Engineer: The target is bacterial large ribosomal subunit protein uL29: MAELKLKEIRRQLREMSDEDLRKEIAANRAALYDMRRQNALHQLKDTAAIRKARRQIARALTILRERELAREREGKK

The starting binder is a nanobody: QVQLVESGGGLVQAGGSLRLSCAASGIDFSGYSMAWYRQDPGKQRALVARIYGRLMPVYDDSVKGRFTISRDNAKNTVHLQMNSLKPEDTAVYYCNAVDYKTFRDYWGQGTQVTVSS

Structure prediction before any mutation:
Amino acid sequence: MAELKLKEIRRQLREMSDEDLRKEIAANRAALYDMRRQNALHQLKDTAAIRKARRQIARALTILRERELAREREGKK
Amino acid sequence: QVQLVESGGGLVQAGGSLRLSCAASGIDFSGYSMAWYRQDPGKQRALVARIYGRLMPVYDDSVKGRFTISRDNAKNTVHLQMNSLKPEDTAVYYCNAVDYKTFRDYWGQGTQVTVSS
């Protein structure tokens, strides 16, 4: 498998704009919907994929939250 | 009109590499999962790789570690880097785009990959 390592995934997410992060979240939510439907039909081969998609959403949301908090600190100055 | 156009296929010796490209017009890739399928003579198309967003690839077991799917949403392109090619990889490869919301899909016309021993 030519899977990206976690270090590289985190680096690429941090390089994304807020808009691109939101697109990445939306794509992973769509992937979750599709995978959960397949799993309910007992057709999902890679059960770890659901966990990977959930973690990707969490990583992207964390970066967005960090940026929101940073903006709040700048605006209080 | 939506069009998907594959390129980069050809003849290569076993152990070699090819890079397939798929360019799209009429859609914005950011709203689609992108995939590569292969078709062997007399068989149905089979998934080789799919990518959700930029960082969520899924691969068939037979190509894991050898093939890499990637996408460039700004250029509306998706690529399949095919390394360590085997004669068993010989097939017509098709680009596929699936709308995240409606599941409507589009297919390219295919590009031939031939791996000689």
């Amino acid at each position: 498998m030519a899977e990206l390592k976690l270090k590289e995934i985190r680096r690429q997410l941090r390089e994304m704009s807020d808009e691109d992060l939101r697109k990445e979240i939306a794509a992973n939510r769509a992937a979750l919907y599709d995978m959960r439907r397949q799993n309910a039909l007992h057709q999902l081969k890679d059960t770890a994929a659901i966990r990977k998609a959930r973690r990707q959403i969490a990583r992207a949301l964390t970066i967005l939250r960090e940026r929101e908090l940073a903006r709040e600190r700048e605006g209080k100055k | 009109q939506v069009q998907l156009v594959e390129s980069g296929g050809g003849l290569v010796q076993a152990g070699g590499s090819l890079r397939l490209s798929c360019a799209a017009s009429g859609i914005d890739f950011s709203g689609y999962s992108m995939a590569w399928y292969r078709q062997d003579p007399g068989k149905q198309r089979a998934l080789v790789a799919r990518i959700y967003g930029r960082l969520m690839p899924v691969y068939d077991d037979s190509v894991k570690g050898r093939f890499t799917i990637s996408r460039d949403n700004a250029k509306n392109t998706v690529h399949l880097q095919m390394n360590s090619l085997k004669p068993e990889d010989t097939a017509v490869y098709y680009c596929n785009a699936v709308d995240y919301k409606t599941f409507r899909d589009y297919w390219g016309q295919g590009t031939q990959v031939t791996v000689s021993s």

Where do they meet?

Analyst: On a mostly helical surface, where the target's small A27, A30 and A31 lie among charged residues such as D20, E24 and D34. The binder uses Y52, R54, L55 and M56 from its CDR2 loop, and Y100 and F103 from CDR3. Numbering is sequential along each chain, with no antibody scheme. All structures and outcomes here are computed, not measured.

Engineer: The first step is L55Q. The leucine rests against target Q12 and L13, with a backbone hydrogen bond to E24. What does glutamine do?

Analyst: The modelled interaction gets far weaker, and no reliable pose emerges. A polar amide is probably a poor substitute for leucine against this partly hydrophobic patch.

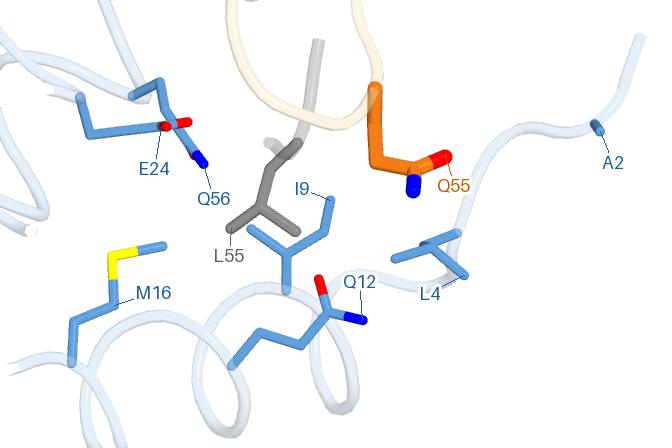
L55Q near target Q12, M16 and E24, with the old side chain gray, the new one orange and target residues blue. These views use one predicted model apiece and draw its polar contacts as dashes; the discussion ignores those that don't recur across predictions.

Engineer: Binder R54 touches target M16, forms a salt bridge with D20 and makes a backbone hydrogen bond to E24. What about R54N?

Analyst: It is predicted to bind far worse, with no dependable placement. Asparagine is short and neutral, so it presumably cannot supply arginine's reach or charge pairing.

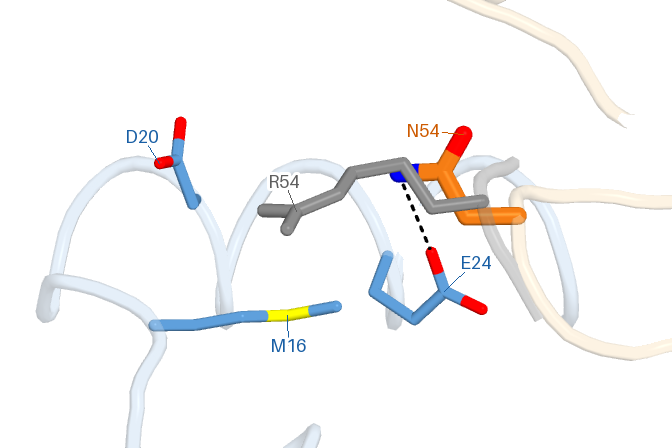
R54N beside target M16, D20 and E24.

Engineer: Y52H changes a tyrosine that lies against target A31 and M35 and hydrogen-bonds to D34. How does histidine fare?

Analyst: The mutation is predicted to impair binding severely, leaving the pose uncertain. The smaller ring may be unable to cover that surface while also reaching target D34.

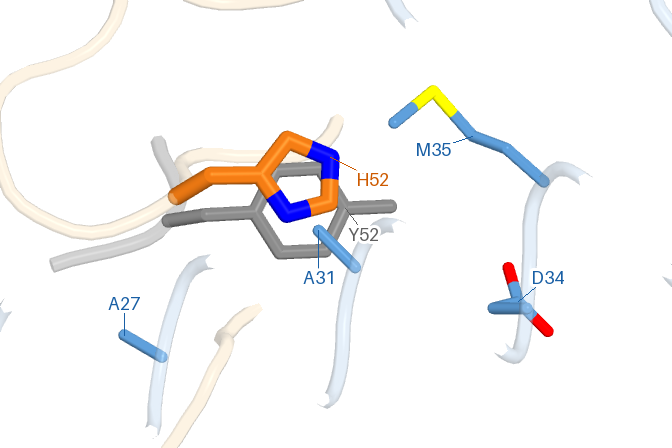
Y52H with target A27, A31, D34 and M35.

Engineer: In CDR3, F103 leans on target Y33. What happens with F103L?

Analyst: The modelled interaction gets weaker. Leucine still meets target Y33, and binder D60 gains a salt bridge to target K45, but binder Y52 loses its hydrogen bond to D34. That loss, or poorer packing without the ring, could be responsible.

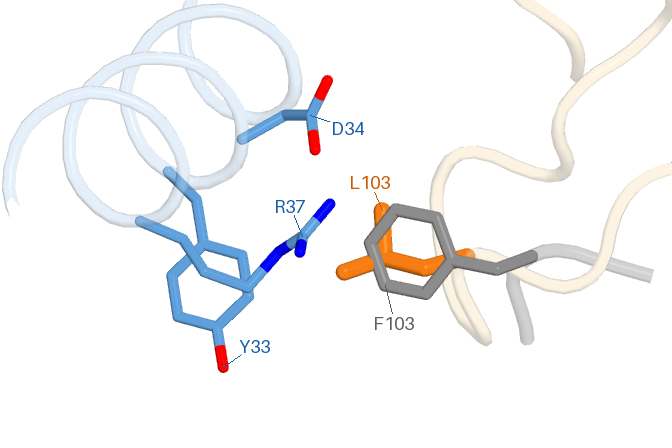
F103L near target Y33, D34 and R37.

Engineer: And D99H, where the aspartate has no lasting contact with the target?

Analyst: It is predicted to bind better and becomes the incumbent, the design that further mutations build on. Histidine makes no lasting contact either, and binder M56 loses touch with target A49. The contacts do not explain the gain.

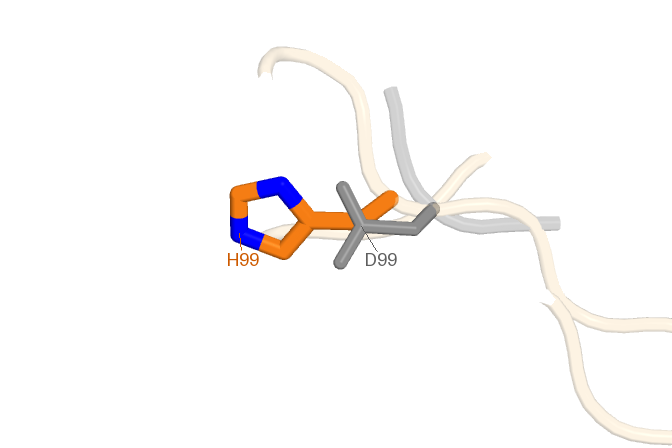
D99H, with no target residue close enough to draw.

Engineer: Binder G53 only grazes target E24 and A27. What does G53S do?

Analyst: The modelled interaction becomes much weaker. Serine hydrogen-bonds to target E24, and binder R54 to target Q12. However, R54 and L55 both lose their backbone bonds to E24, and R54 leaves target M16. Even a small side chain seems to unseat the loop, costing more than the new bonds return.

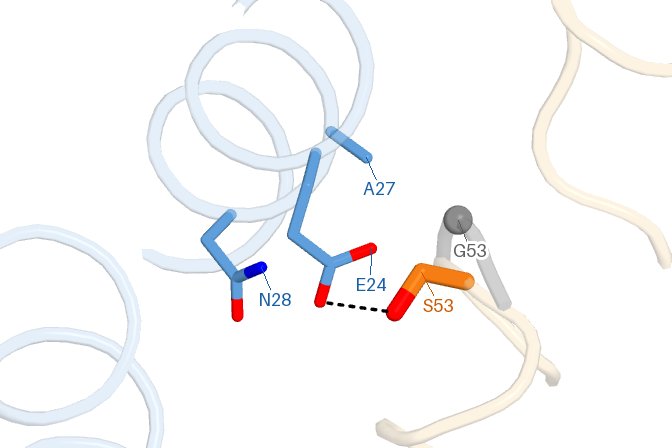
G53S beside target E24, A27 and N28.

Engineer: Binder M56 now lies against target K52 and A53. How about M56I?

Analyst: It is predicted to bind far worse, and no convincing complex forms. Isoleucine is still hydrophobic, but it branches next to the backbone and may not fit where flexible methionine does.

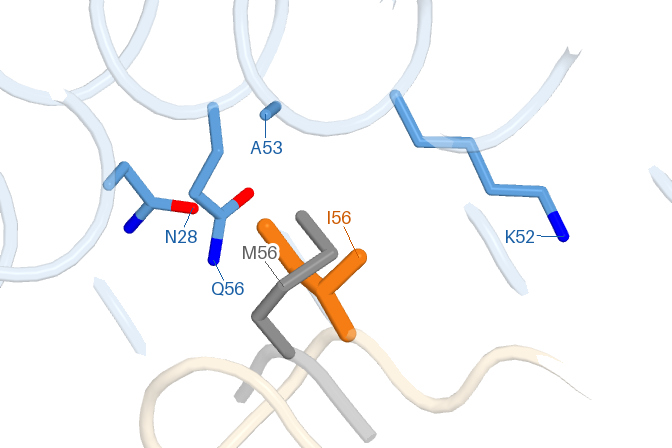
M56I among target N28, K52, A53 and Q56.

Engineer: And M56V, replacing the same methionine against target K52 and A53?

Analyst: The modelled interaction again gets far weaker, without a reliable pose. Valine shares isoleucine's early branch and is shorter still, suggesting that shape and reach matter here.

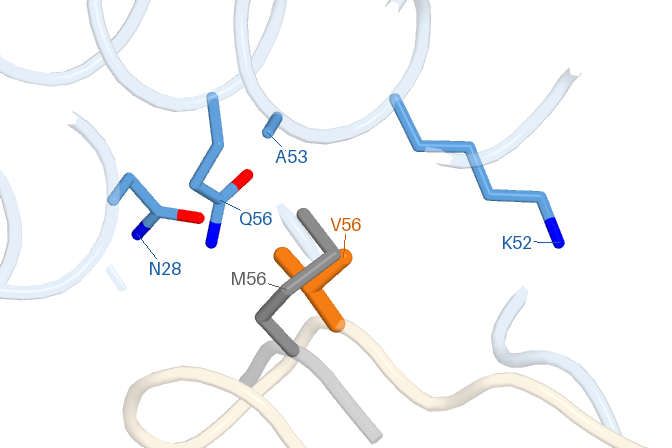
M56V among target N28, K52, A53 and Q56.

Engineer: F103R puts a charged side chain in place of the ring touching target Y33. What follows?

Analyst: This is predicted to improve binding, so R103 joins H99 in the incumbent. Arginine trades the Y33 contact for a salt bridge with target D34, while binder S30 comes against target K23. The new charge pair is the likely benefit.

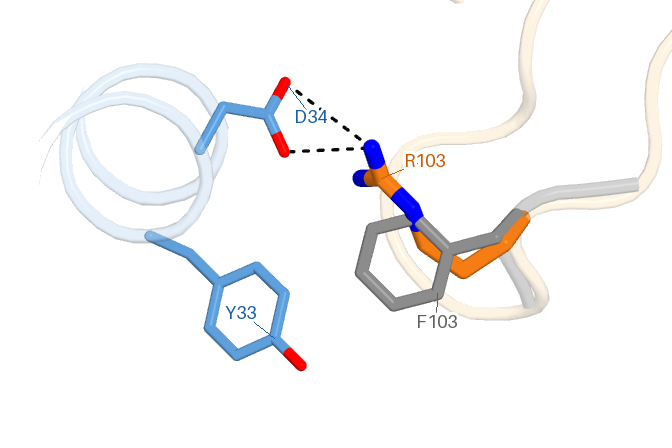
F103R with target Y33 and D34.

Engineer: Binder Y100 covers target A27 and A30. What does Y100L give?

Analyst: A design predicted to bind worse. Leucine covers the same alanines, but binder S30 loses target K23 and binder Y52 loses target A30. The cost may lie in those neighboring contacts.

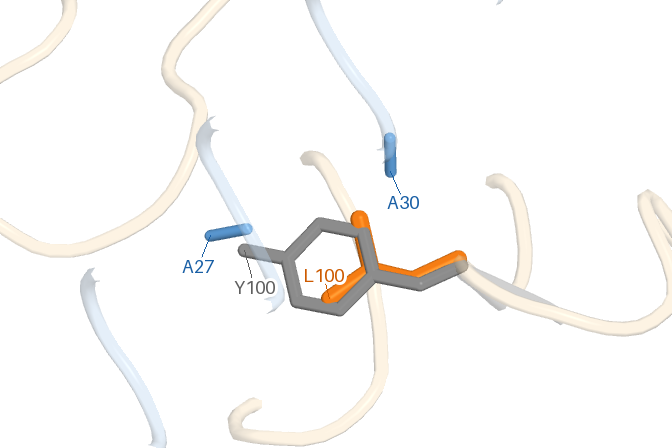
Y100L beside target A27 and A30.

Engineer: In the incumbent, Y52 touches target A27, A30, A31 and D34, and hydrogen-bonds to that aspartate. What about Y52L?

Analyst: The modelled interaction weakens sharply, and the binder cannot be placed with confidence. Taken with the histidine result, this suggests the site needs tyrosine's combination of a broad ring and a far-reaching hydroxyl.

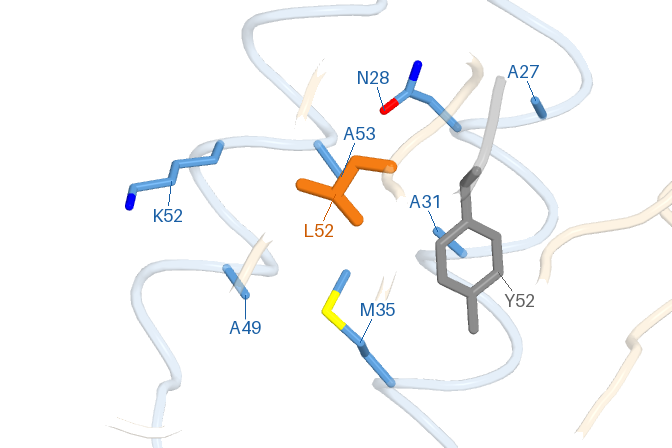
Y52L near target A27, N28, A31 and M35.

Engineer: R104K swaps one positive residue for another, where the arginine has no steady target contact. Does it matter?

Analyst: Predicted binding is essentially unchanged, and the incumbent keeps R104. Lysine also finds no steady partner, so the interface probably sees little difference.

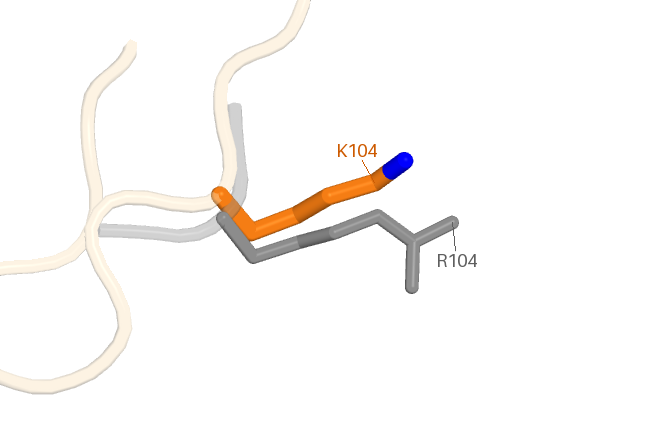
R104K, with no target residue near enough to show.

Engineer: The next step is M56F+Y100L+T102S. The methionine currently touches target N28, K52 and A53, the tyrosine covers A27 and A30, and the threonine has no stable contact. What is the result?

Analyst: The modelled interaction stays about the same, so none is kept. F56 retains methionine's partners and adds target A31 and M35. L100 keeps both alanines, S102 has no steady partner, and binder R103 gains target Y33. Broader packing by F56 may offset the cost of Y100L, though this step does not isolate it.

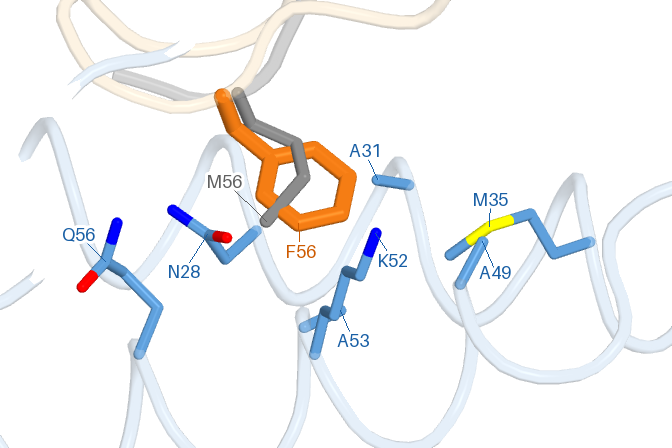
M56F with target N28, A31, M35, K52 and A53.

Engineer: What about R103L, at the arginine that pairs with target D34?

Analyst: It is predicted to impair binding. Leucine holds no steady contact, and binder Y52 loses target A30, although binder M56 regains target A49. This supports the idea that the salt bridge is useful.

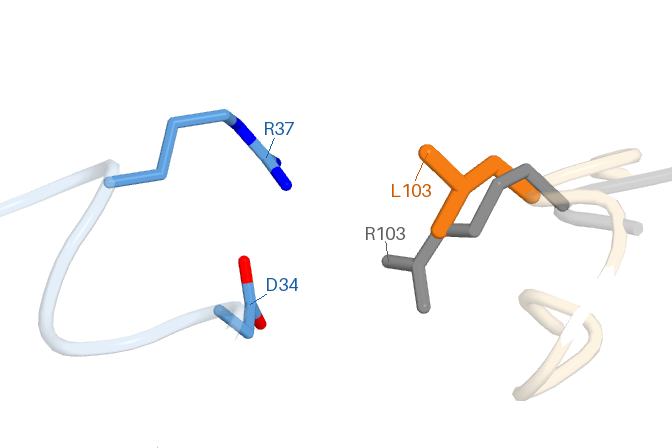
R103L near target D34 and R37.

Engineer: G53Q returns to the glycine that skims target E24 and A27. How does glutamine do?

Analyst: It is predicted to bind much worse, with no trustworthy pose. As with serine, there is probably too little room between the loop and the helix.

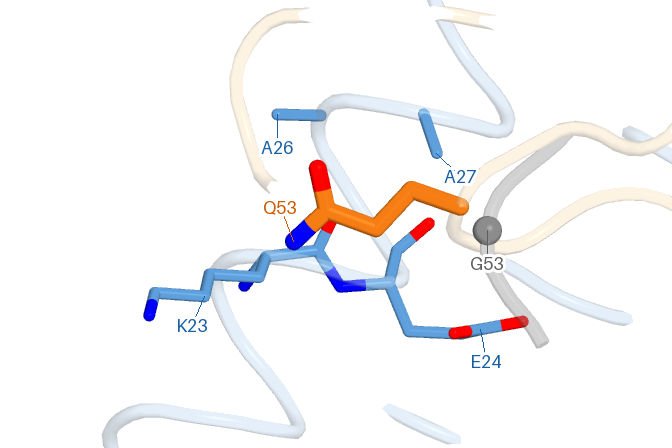
G53Q laid onto the incumbent's pose, near target K23, E24, A26 and A27.

Engineer: G53R+Y59V+R103T changes that same glycine, a tyrosine touching target A2, and the arginine paired with target D34. What happens?

Analyst: The modelled interaction gets far weaker, and the pose is unresolved. Crowding at binder position 53 and removing the salt bridge are both plausible causes, but the three effects cannot be separated.

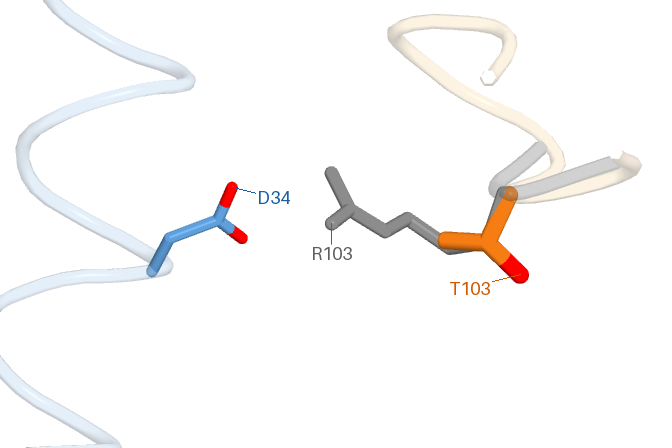
R103T laid onto the incumbent's pose, beside target D34.

Engineer: Now S30E+M56F+Y100L. The serine touches target K23, the methionine N28, K52 and A53, and the tyrosine A27 and A30. How does this set fare?

Analyst: The modelled interaction gets stronger, and all three enter the incumbent. E30 forms a salt bridge with target K23, despite sitting near the like-charged D20. F56 again adds target A31 and M35, and L100 keeps the alanines. Binder R54 regains its salt bridge to target D20, binder D60 pairs with K45, and binder R103 meets Y33. The contrast with M56F+Y100L+T102S points toward the glutamate, but those designs also differ at position 102.

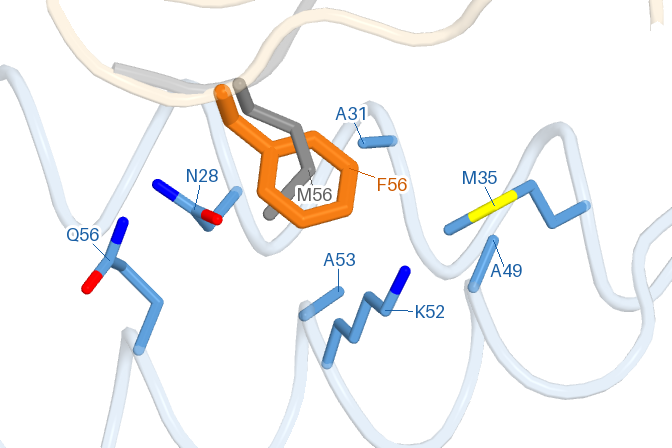
M56F among target N28, A31, M35, K52 and A53.

Engineer: Binder L55 now sits against target Q12, L13 and M16, with backbone hydrogen bonds to E24 and Q56. What does L55T do?

Analyst: It is predicted to bind worse. Threonine touches target Q12 and E24, keeps the backbone bond to E24, and hydrogen-bonds to E24 and Q56, but it loses L13 and M16. Polar bonds apparently do not repay the lost hydrophobic packing, consistent with L55Q.

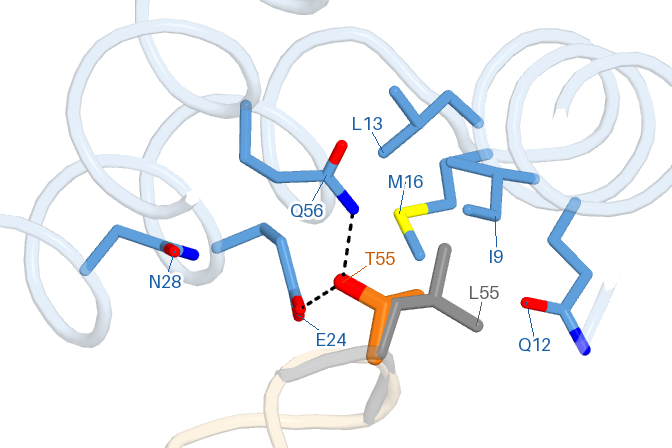
L55T with target Q12, L13, M16, E24 and Q56.

Engineer: Consider F56L+L100I+R103F. The phenylalanine spans target N28, A31, M35, K52 and A53, the leucine covers A27 and A30, and the arginine touches Y33 and pairs with D34. What is the outcome?

Analyst: Together they are predicted to impair binding greatly. L56 reaches only target K52 and A53, I100 shifts to A26 and A30, and F103 keeps Y33 without the salt bridge. Binder Y52 also loses target A27 and A30. The losses probably add up, and no single mutation can be blamed.

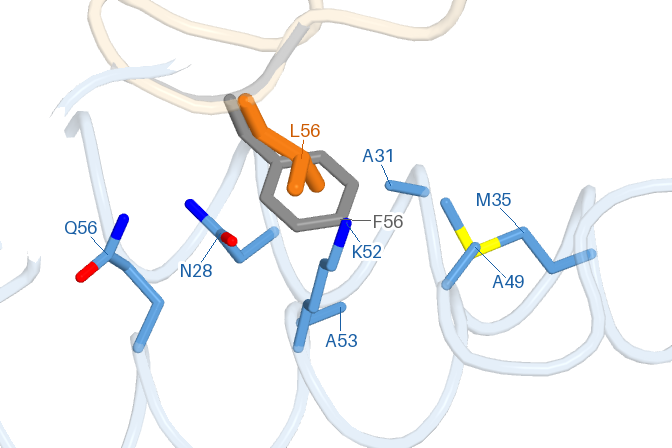
F56L near target N28, A31, M35, K52 and A53.

Engineer: Which design comes out best overall?

Analyst: The one carrying S30E+M56F+D99H+Y100L+F103R. It is predicted to bind far better than the start, with a confidently modelled interface: QVQLVESGGGLVQAGGSLRLSCAASGIDFEGYSMAWYRQDPGKQRALVARIYGRLFPVYDDSVKGRFTISRDNAKNTVHLQMNSLKPEDTAVYYCNAVHLKTRRDYWGQGTQVTVSS

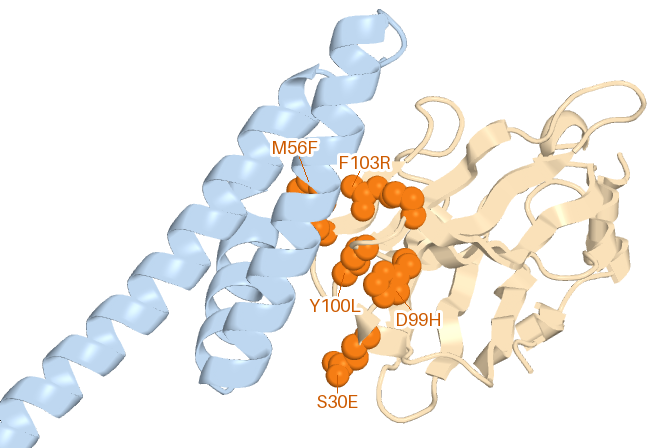
The final complex, with the target pale blue, the binder pale orange and side chains that differ from the start as orange spheres.

Engineer: So what does this target want from a binder?

Analyst: The predictions favor a closely fitted CDR2 at the center. That means tyrosine at 52 to cover the target's alanines and bond to D34, glycine at 53 to leave room for the backbone bonds to E24, arginine at 54 to reach D20, and leucine at 55 against L13 and M16. At binder position 56, methionine is accommodated, while phenylalanine, tested only in combinations, reaches more surface.

Around that center they favor complementary charges: binder R103 with target D34, and probably binder E30 with target K23. The framework's D60 and K64 also pair with target K45 and D46, though neither is tested by mutation. Binder position 100 covers two alanines with tyrosine or leucine, but the switch to leucine is unfavorable alone. Histidine is preferred to aspartate at 99 for reasons the contacts do not show.

The predictions argue against adding a side chain at binder position 53, shortening 52 or 54, making 55 polar, branching 56 next to the backbone, or putting leucine at 103. On this surface, an extra hydrogen bond appears to be a poor trade when it displaces existing packing or backbone bonds.